Engineer: The target is a pectinesterase inhibitor domain-containing protein from Rhamnaceae: MDPPSHLLTSFTICVLLFLSSPSQADDESPSLENSSSKLVISVCKETLNPSECEETLATIPKARTVRTLNALAHLTLRLAVSYAKESLDFVNEMVKTNTSEPIKQCAFWYREVLASFQSALGELHEDISSANYDIKVAGDNSDSCEEGLAKLPVPSLTARNAQIKLYSSIGFVITSRMDV

The starting design is a 70-residue minibinder: NKEEEIKKLEKRIKRYQEKIERAESTYEFTGGKLPLAPEPVSMSPKEALEYFKKFMEDKIEKVRKEIEEL

Co-folded model of the target and the binder:
């Protein structure tokens, strides 16, 4: 039994529009990408921020030499999981000295971000459609944290939310190409 | 090797079950405002949760049938 198409379509359209609509960040400084592969460049062009995507992936030495979407997906998701763990630790420390409700809610959302990226990593071999969906959910979870901060700006969390959304965008492009 | 394949399939079932539990937890945490795809959304958050649970249950059943065929 399949879900109603509009529910699946809504999730897919949200991420696709997010990936295809945003950022024409086409005015960036000359890339010092050194060794960005053609695959990385091609993937990053479809993300919400192509230059940030290339900078982020450049922090992974092996990304310079990978030639397959599967290898790039694993590297990207491992980095995303590591960042999510660090971000969860960050917000949990913040909650110890700031008990405001929006920050406590971000701790919940970051736990869900981590779980979603971990689930996607485990699904790459066996259920690429589920991995693709979980990656989108991770980005949606960071959006939920950011929405809660609308009346209580916390620049460090906003920066982390943007980075999580970027990982979600990168992983979504890669897994969408794998899901054929 | 059948035993390795069955273990992989059982891990998939566990992941789907965990996704159901997390969706329920998120629904409760948000006071019934589970994050959904953008508009237009034709389902209430409660309807979306039940739909998601059914979708995961269908995936679980499909995997169980694969196990039976091994």
């Amino acid at each position: 039994m399949d879900p109603p198409s509009h529910l699946l379509t809504s999730f897919t359209i949200c991420v696709l529009l997010f990936l295809s609509s945003p950022s024409q960040a086409d005015d960036e400084s000359p890339s010092l990408e050194n060794s960005s592969s053609k695959l990385v460049i091609s993937v990053c062009k479809e993300t919400l921020n192509p230059s940030e995507c290339e900078e982020t992936l450049a922090t992974i030495p092996k990304a310079r030499t990978v030639r397959t979407l599967n290898a790039l997906a694993h590297l990207t998701l491992r980095l995303a999981v590591s960042y999510a763990k660090e971000s969860l630790d960050f917000v949990n420390e913040m909650v110890k000295t700031n008990t405001s409700e929006p920050i406590k809610q971000c701790a919940f959302w970051y736990r869900e971000v981590l779980a979603s990226f971990q689930s996607a990593l485990g699904e790459l071999h066996e259920d690429i459609s589920s991995a693709n969906y979980d990656i989108k959910v991770a980005g949606d979870n960071s959006d939920s944290c950011e929405e809660g901060l609308a009346k209580l700006p916390v620049p460090s969390l906003t920066a982390r939310n943007a980075q999580i959304k970027l990982y979600s965008s990168i992983g979504f492009v890669i897994t969408s190409r794998m899901d054929v | 090797n059948k035993e390795e394949e069955i273990k992989k399939l059982e891990k998939r079932i566990k992941r789907y079950q965990e996704k159901i539990e997390r969706a329920e937890s998120t629904y409760e945490f948000t006071g019934g405002k589970l994050p959904l795809a953008p508009e237009p959304v034709s389902m209430s958050p409660k309807e979306a949760l039940e739909y998601f649970k059914k979708f995961m249950e269908d995936k679980i059943e499909k995997v169980r049938k694969e196990i039976e065929e091994l």

Where does it sit?

Analyst: On a helical face, with aromatic Phe108 and Trp109 at one end and acidic Glu123, Glu126, Asp127 and Asp134 toward the other. The binder's first helix makes most contacts. Residues numbered above 100 are the target's; the rest are the binder's unless specified. All structures and binding outcomes here are computed, not measured.

Engineer: In K8R+P38Q, first-helix Lys8 only grazes Glu126, and loop Pro38 has no steady partner. Is the binder likely to get stickier?

Analyst: Yes, likely stickier, so both mutations stay. Arg8 forms a salt bridge with Glu126, Gln38 brushes the target, and Ala37 settles against Val137. The charge pair may explain the gain, though the loop could contribute.

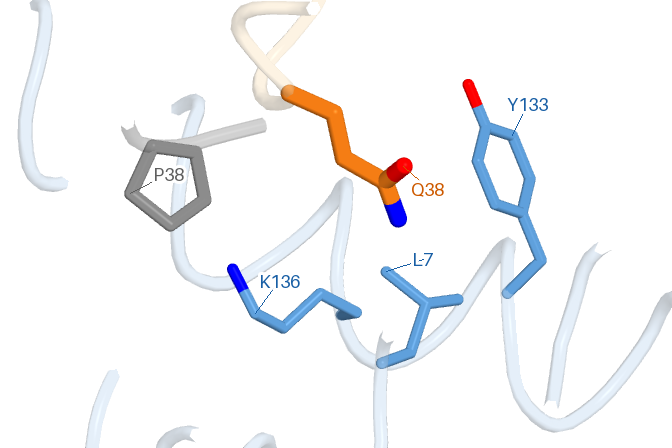
P38Q near target Leu7, Tyr133 and Lys136, with the overlaid old side chain gray, the new one orange and target residues blue. The close-ups each come from a single predicted structure, whose polar contacts are dashed; the text counts only contacts that most of the models share.

Engineer: K19H+K59R changes two salt-bridging lysines: first-helix Lys19 pairs with Glu123 and Asp134, second-helix Lys59 with Asp127. Upgrade or downgrade?

Analyst: A large predicted downgrade, with no reliable binding pose. Mostly neutral histidine may fit this acidic patch poorly, or arginine's bulk may interfere.

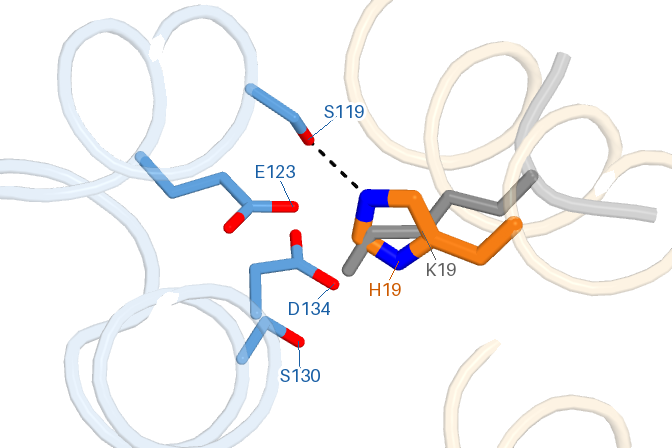
K19H beside target Ser119, Glu123, Ser130 and Asp134.

Engineer: In R12Q+K19Q+F52L, Arg12 pairs with Glu126, Lys19 has those same bridges, and second-helix Phe52 skims Tyr133. Affinity-enhancing or reducing?

Analyst: Expected to be enhancing, and all three carry forward. Gln12 rests against Glu126 and Leu52 against Tyr133. Gln19 hydrogen-bonds to Glu123, Ser130 and Asp134, while Arg22 trades Glu112 and Ser116 for Ser119 and Asp134. A neutral hydrogen-bond donor can apparently serve among these acids.

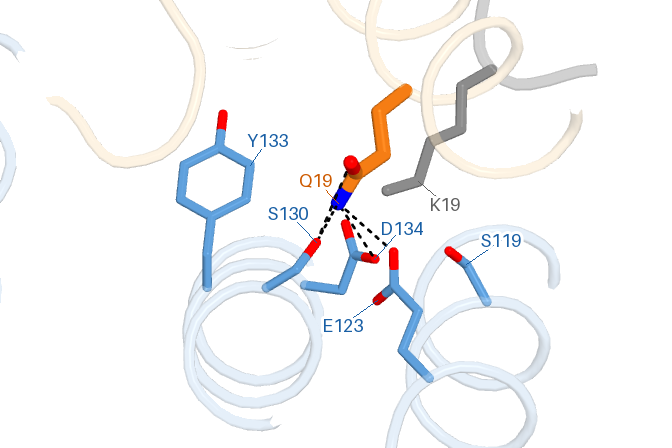
K19Q among target Glu123, Ser130, Tyr133 and Asp134.

Engineer: Take R15L+R22A+K59N. Arg15 hydrogen-bonds to Gly122's backbone, Arg22 contacts Ala115, Ser119 and Asp134, and Lys59 pairs with Asp127. Likely stickier?

Analyst: No, likely far less sticky, without a convincing pose. Removing three positive charges probably costs too much against this acidic surface.

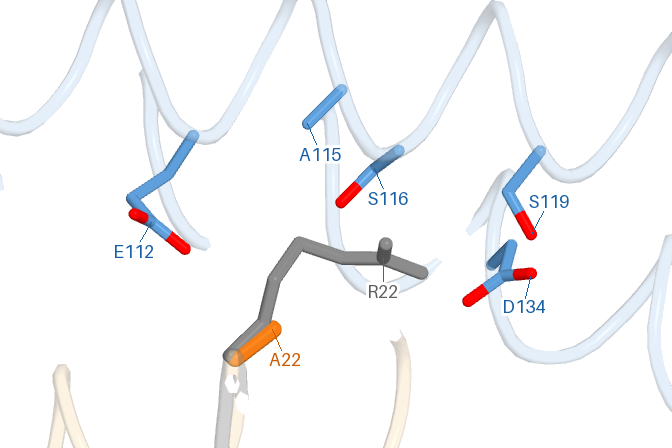
R22A overlaid on the earlier pose, near target Ala115, Ser119 and Asp134.

Engineer: R15Y+D58S+K59E replaces the same partners of Gly122 and Asp127, plus Asp58, which lacks steady contact. Upgrade or downgrade?

Analyst: A steep predicted downgrade, with no dependable placement. Asp127 may repel Glu59, and tyrosine may miss arginine's bond to the backbone.

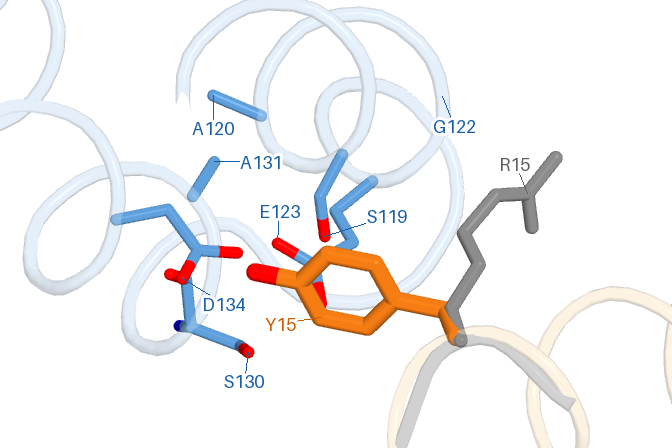
R15Y overlaid on the earlier pose, near target Gly122 and Glu123.

Engineer: In F29S+V41L, first-helix Phe29 lies against Gln105, Phe108 and Trp109, while loop Val41 grazes target His6 and Ser10. Enhancing or reducing?

Analyst: Expected to be sharply reducing, and the pose becomes uncertain. Serine is probably too small to cover the aromatic patch, though Leu41 may share responsibility.

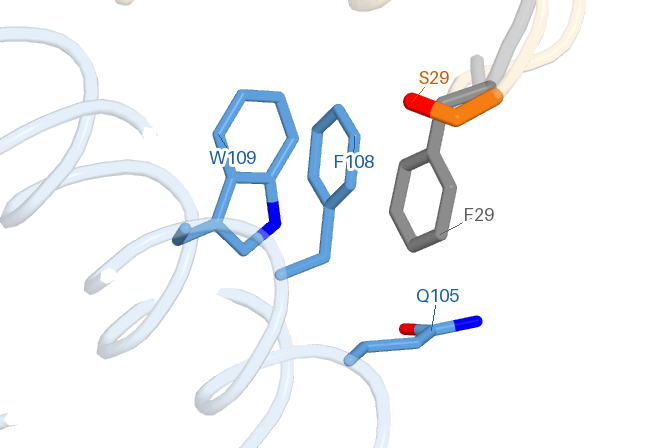
F29S overlaid on the earlier pose, facing target Gln105, Phe108 and Trp109.

Engineer: F29K+A37G+L52F changes that same phenylalanine, plus two residues touching Tyr133. Likely stickier?

Analyst: No, likely about unchanged, so the best design so far stands. Lys29 hydrogen-bonds to Gln105 and lies across both aromatics, Gly37 loses contact, and Phe52 meets Tyr133. Lysine's long hydrocarbon stem may substitute for the ring.

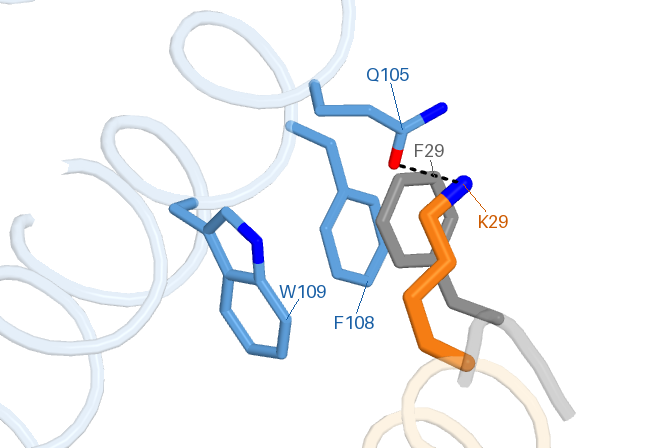
F29K against target Gln105, Phe108 and Trp109.

Engineer: In T30L+P40F+M43H, Thr30 touches Trp109, while loop residues Pro40 and Met43 have no steady partners. Upgrade or downgrade?

Analyst: A large predicted downgrade. Yet Leu30 keeps Trp109 and Phe40 reaches Tyr133, so the contacts don't explain it.

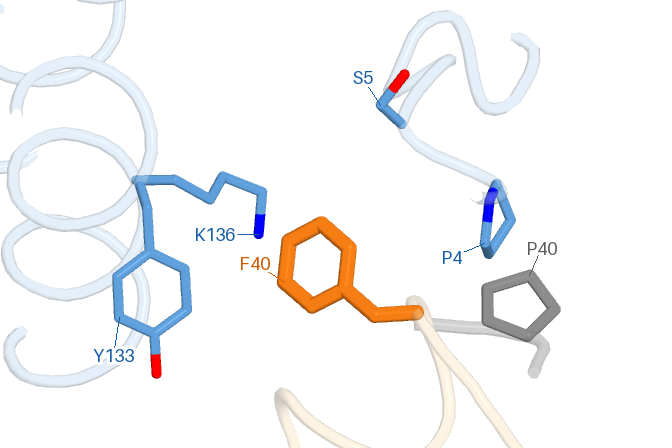
P40F with the old binder overlaid, near target Pro4, Ser5, Tyr133 and Lys136.

Engineer: For T26I+P35Q+L36P, first-helix Thr26 touches Trp109; in the loop, Pro35 is unengaged and Leu36 meets Val137. Enhancing or reducing?

Analyst: Expected to be enhancing, making this the best design so far. Ile26 spans Phe108, Trp109 and Glu112. Gln35 lies against Trp109 and Asp140 and hydrogen-bonds to Ser144, and Pro36 meets Asp140, although Gln19 loses its Glu123 bond. Broader hydrophobic coverage and a polar loop anchor could both help.

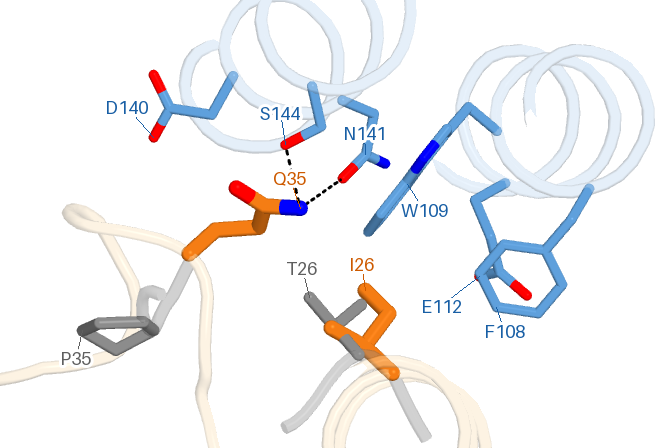
T26I+P35Q with target Phe108, Trp109, Glu112, Asp140 and Ser144.

Engineer: Y16P+R22L+Q35P replaces Tyr16, which hydrogen-bonds to Asp127, along with Asp134's partner Arg22 and Ser144's partner Gln35. Likely stickier?

Analyst: No, likely much less sticky, with no trustworthy pose. Three hydrogen-bonding side chains disappear, and Pro16 probably distorts the first helix.

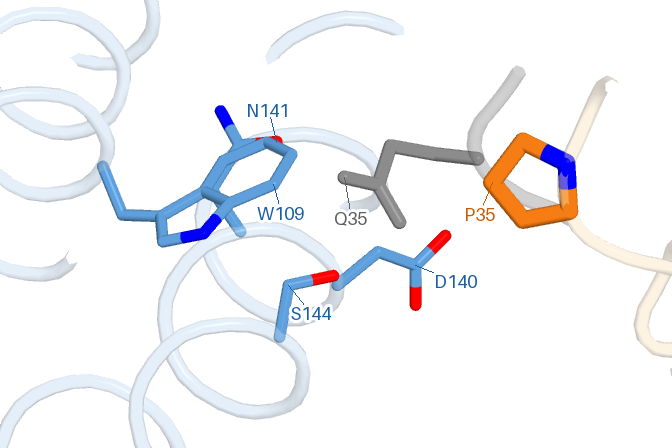
Q35P overlaid on the earlier pose, near target Trp109, Asp140, Asn141 and Ser144.

Engineer: Both L9N+S25T sites are on the first helix. Leu9 has no steady target contact, and Ser25 skims Phe108 and Glu112. Upgrade or downgrade?

Analyst: A predicted downgrade. Thr25 rests on Phe108, but the binder shifts and Ala37's backbone loses a hydrogen bond to Asp140. Both replacements are poor helix formers, which might matter.

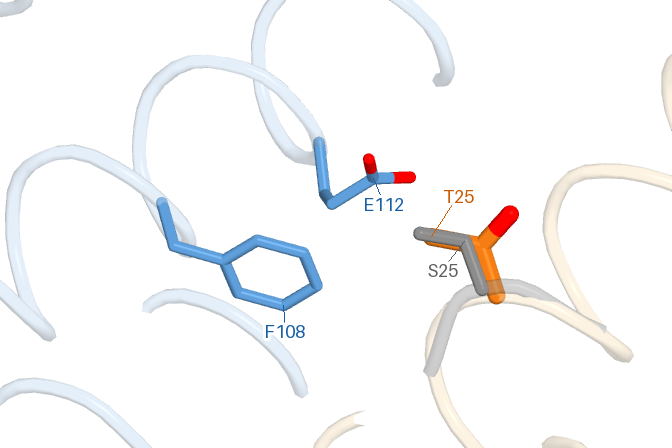
S25T beside target Phe108 and Glu112.

Engineer: Y16R+F29L alters the tyrosine at Asp127 and the phenylalanine on the aromatic patch. Enhancing or reducing?

Analyst: Expected to be strongly reducing, without a reliable pose. Asp127's surroundings may need tyrosine's shape more than another positive charge, but Leu29's effect can't be separated.

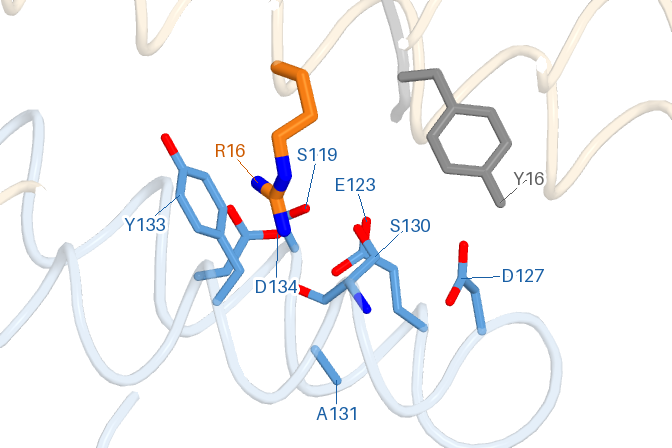
Y16R overlaid on the earlier pose, near target Glu123, Asp127 and Ser130.

Engineer: F55E+E57N sits on the second helix, where Phe55 touches target Met1 and Glu57 has no steady partner. Likely stickier?

Analyst: Yes, likely stickier, and both are kept. Neither new residue holds the target, but the pose shifts: Gln19 regains its Glu123 bond, and Gln38 hydrogen-bonds to Tyr133. The benefit seems indirect.

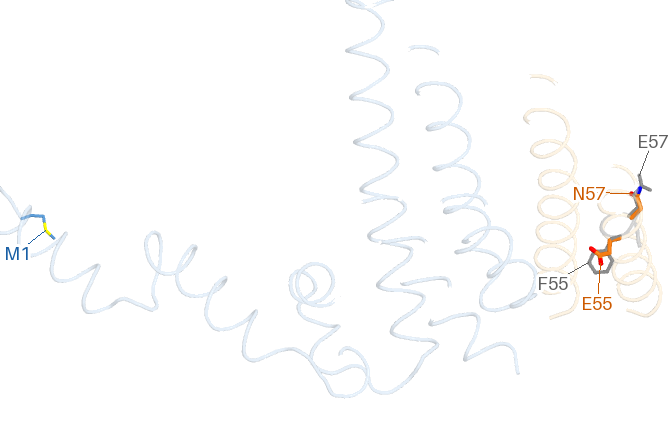
F55E+E57N shown with target Met1.

Engineer: In Q12R+Q35P, Gln12 touches Glu126, while Gln35 contacts Trp109 and Asp140 and now hydrogen-bonds to Asn141 and Ser144. Upgrade or downgrade?

Analyst: A large predicted downgrade. Arg12 still touches Glu126, but Pro35 only brushes Asp140 and Asn141, and the bonds Gln19 and Gln38 just gained vanish. Losing the loop anchor seems the likelier cause.

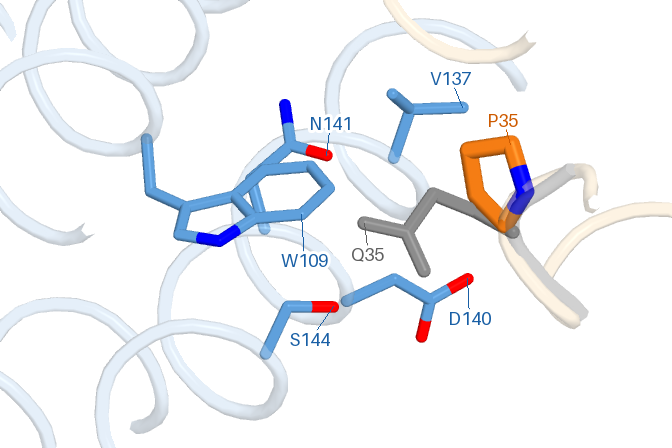
Q35P beside target Trp109, Asp140, Asn141 and Ser144.

Engineer: R15P+Y16H+K59I replaces the arginine at Gly122 and both partners of Asp127. Enhancing or reducing?

Analyst: Expected to be heavily reducing, with no convincing placement. Proline probably disrupts the helix, and isoleucine cannot form a salt bridge.

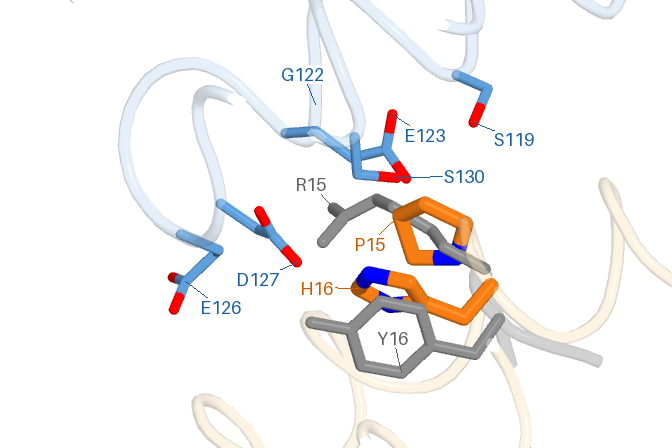
R15P+Y16H overlaid on the earlier pose, near target Gly122, Glu126 and Asp127.

Engineer: Which design comes out best overall?

Analyst: The variant carrying K8R+R12Q+K19Q+T26I+P35Q+L36P+P38Q+F52L+F55E+E57N. Its interface is confidently modelled, and its predicted binding is far better than the starting design's.

Its sequence is: NKEEEIKRLEKQIKRYQEQIERAESIYEFTGGKLQPAQEPVSMSPKEALEYLKKEMNDKIEKVRKEIEEL

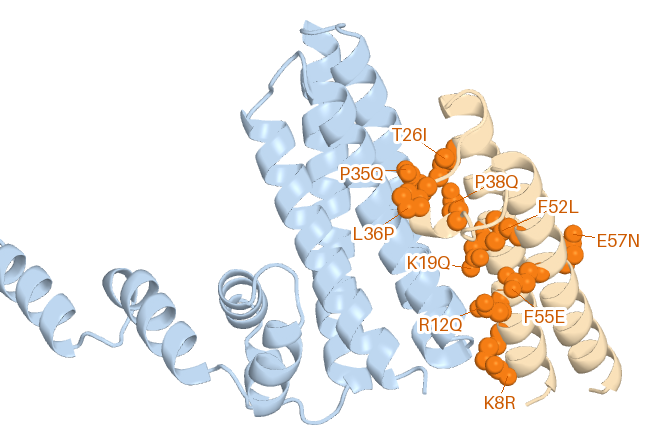
The final complex, with the target pale blue, the binder pale orange and side chains that differ from the start as orange spheres.

Engineer: What does this target want from a binder?

Analyst: At the acidic end, the predictions favor positive charges mixed with neutral hydrogen-bond donors: Arg8 at Glu126, Arg15 at Gly122's backbone, Tyr16 and Lys59 at Asp127, and Gln19 and Arg22 around Asp134. Over Phe108 and Trp109, they favor ample hydrocarbon, as in Ile26 and Phe29, though lysine appears tolerable at 29. In the loop, they favor glutamines, with Gln35 reaching Asn141 and Ser144 and Gln38 reaching Tyr133.

They disfavor variants that put proline in the first helix, shrink position 29 to serine, return Gln35 to proline, or replace Arg15, Tyr16, Arg22 or Lys59. Every variant combines mutations, so each single-position preference remains an inference.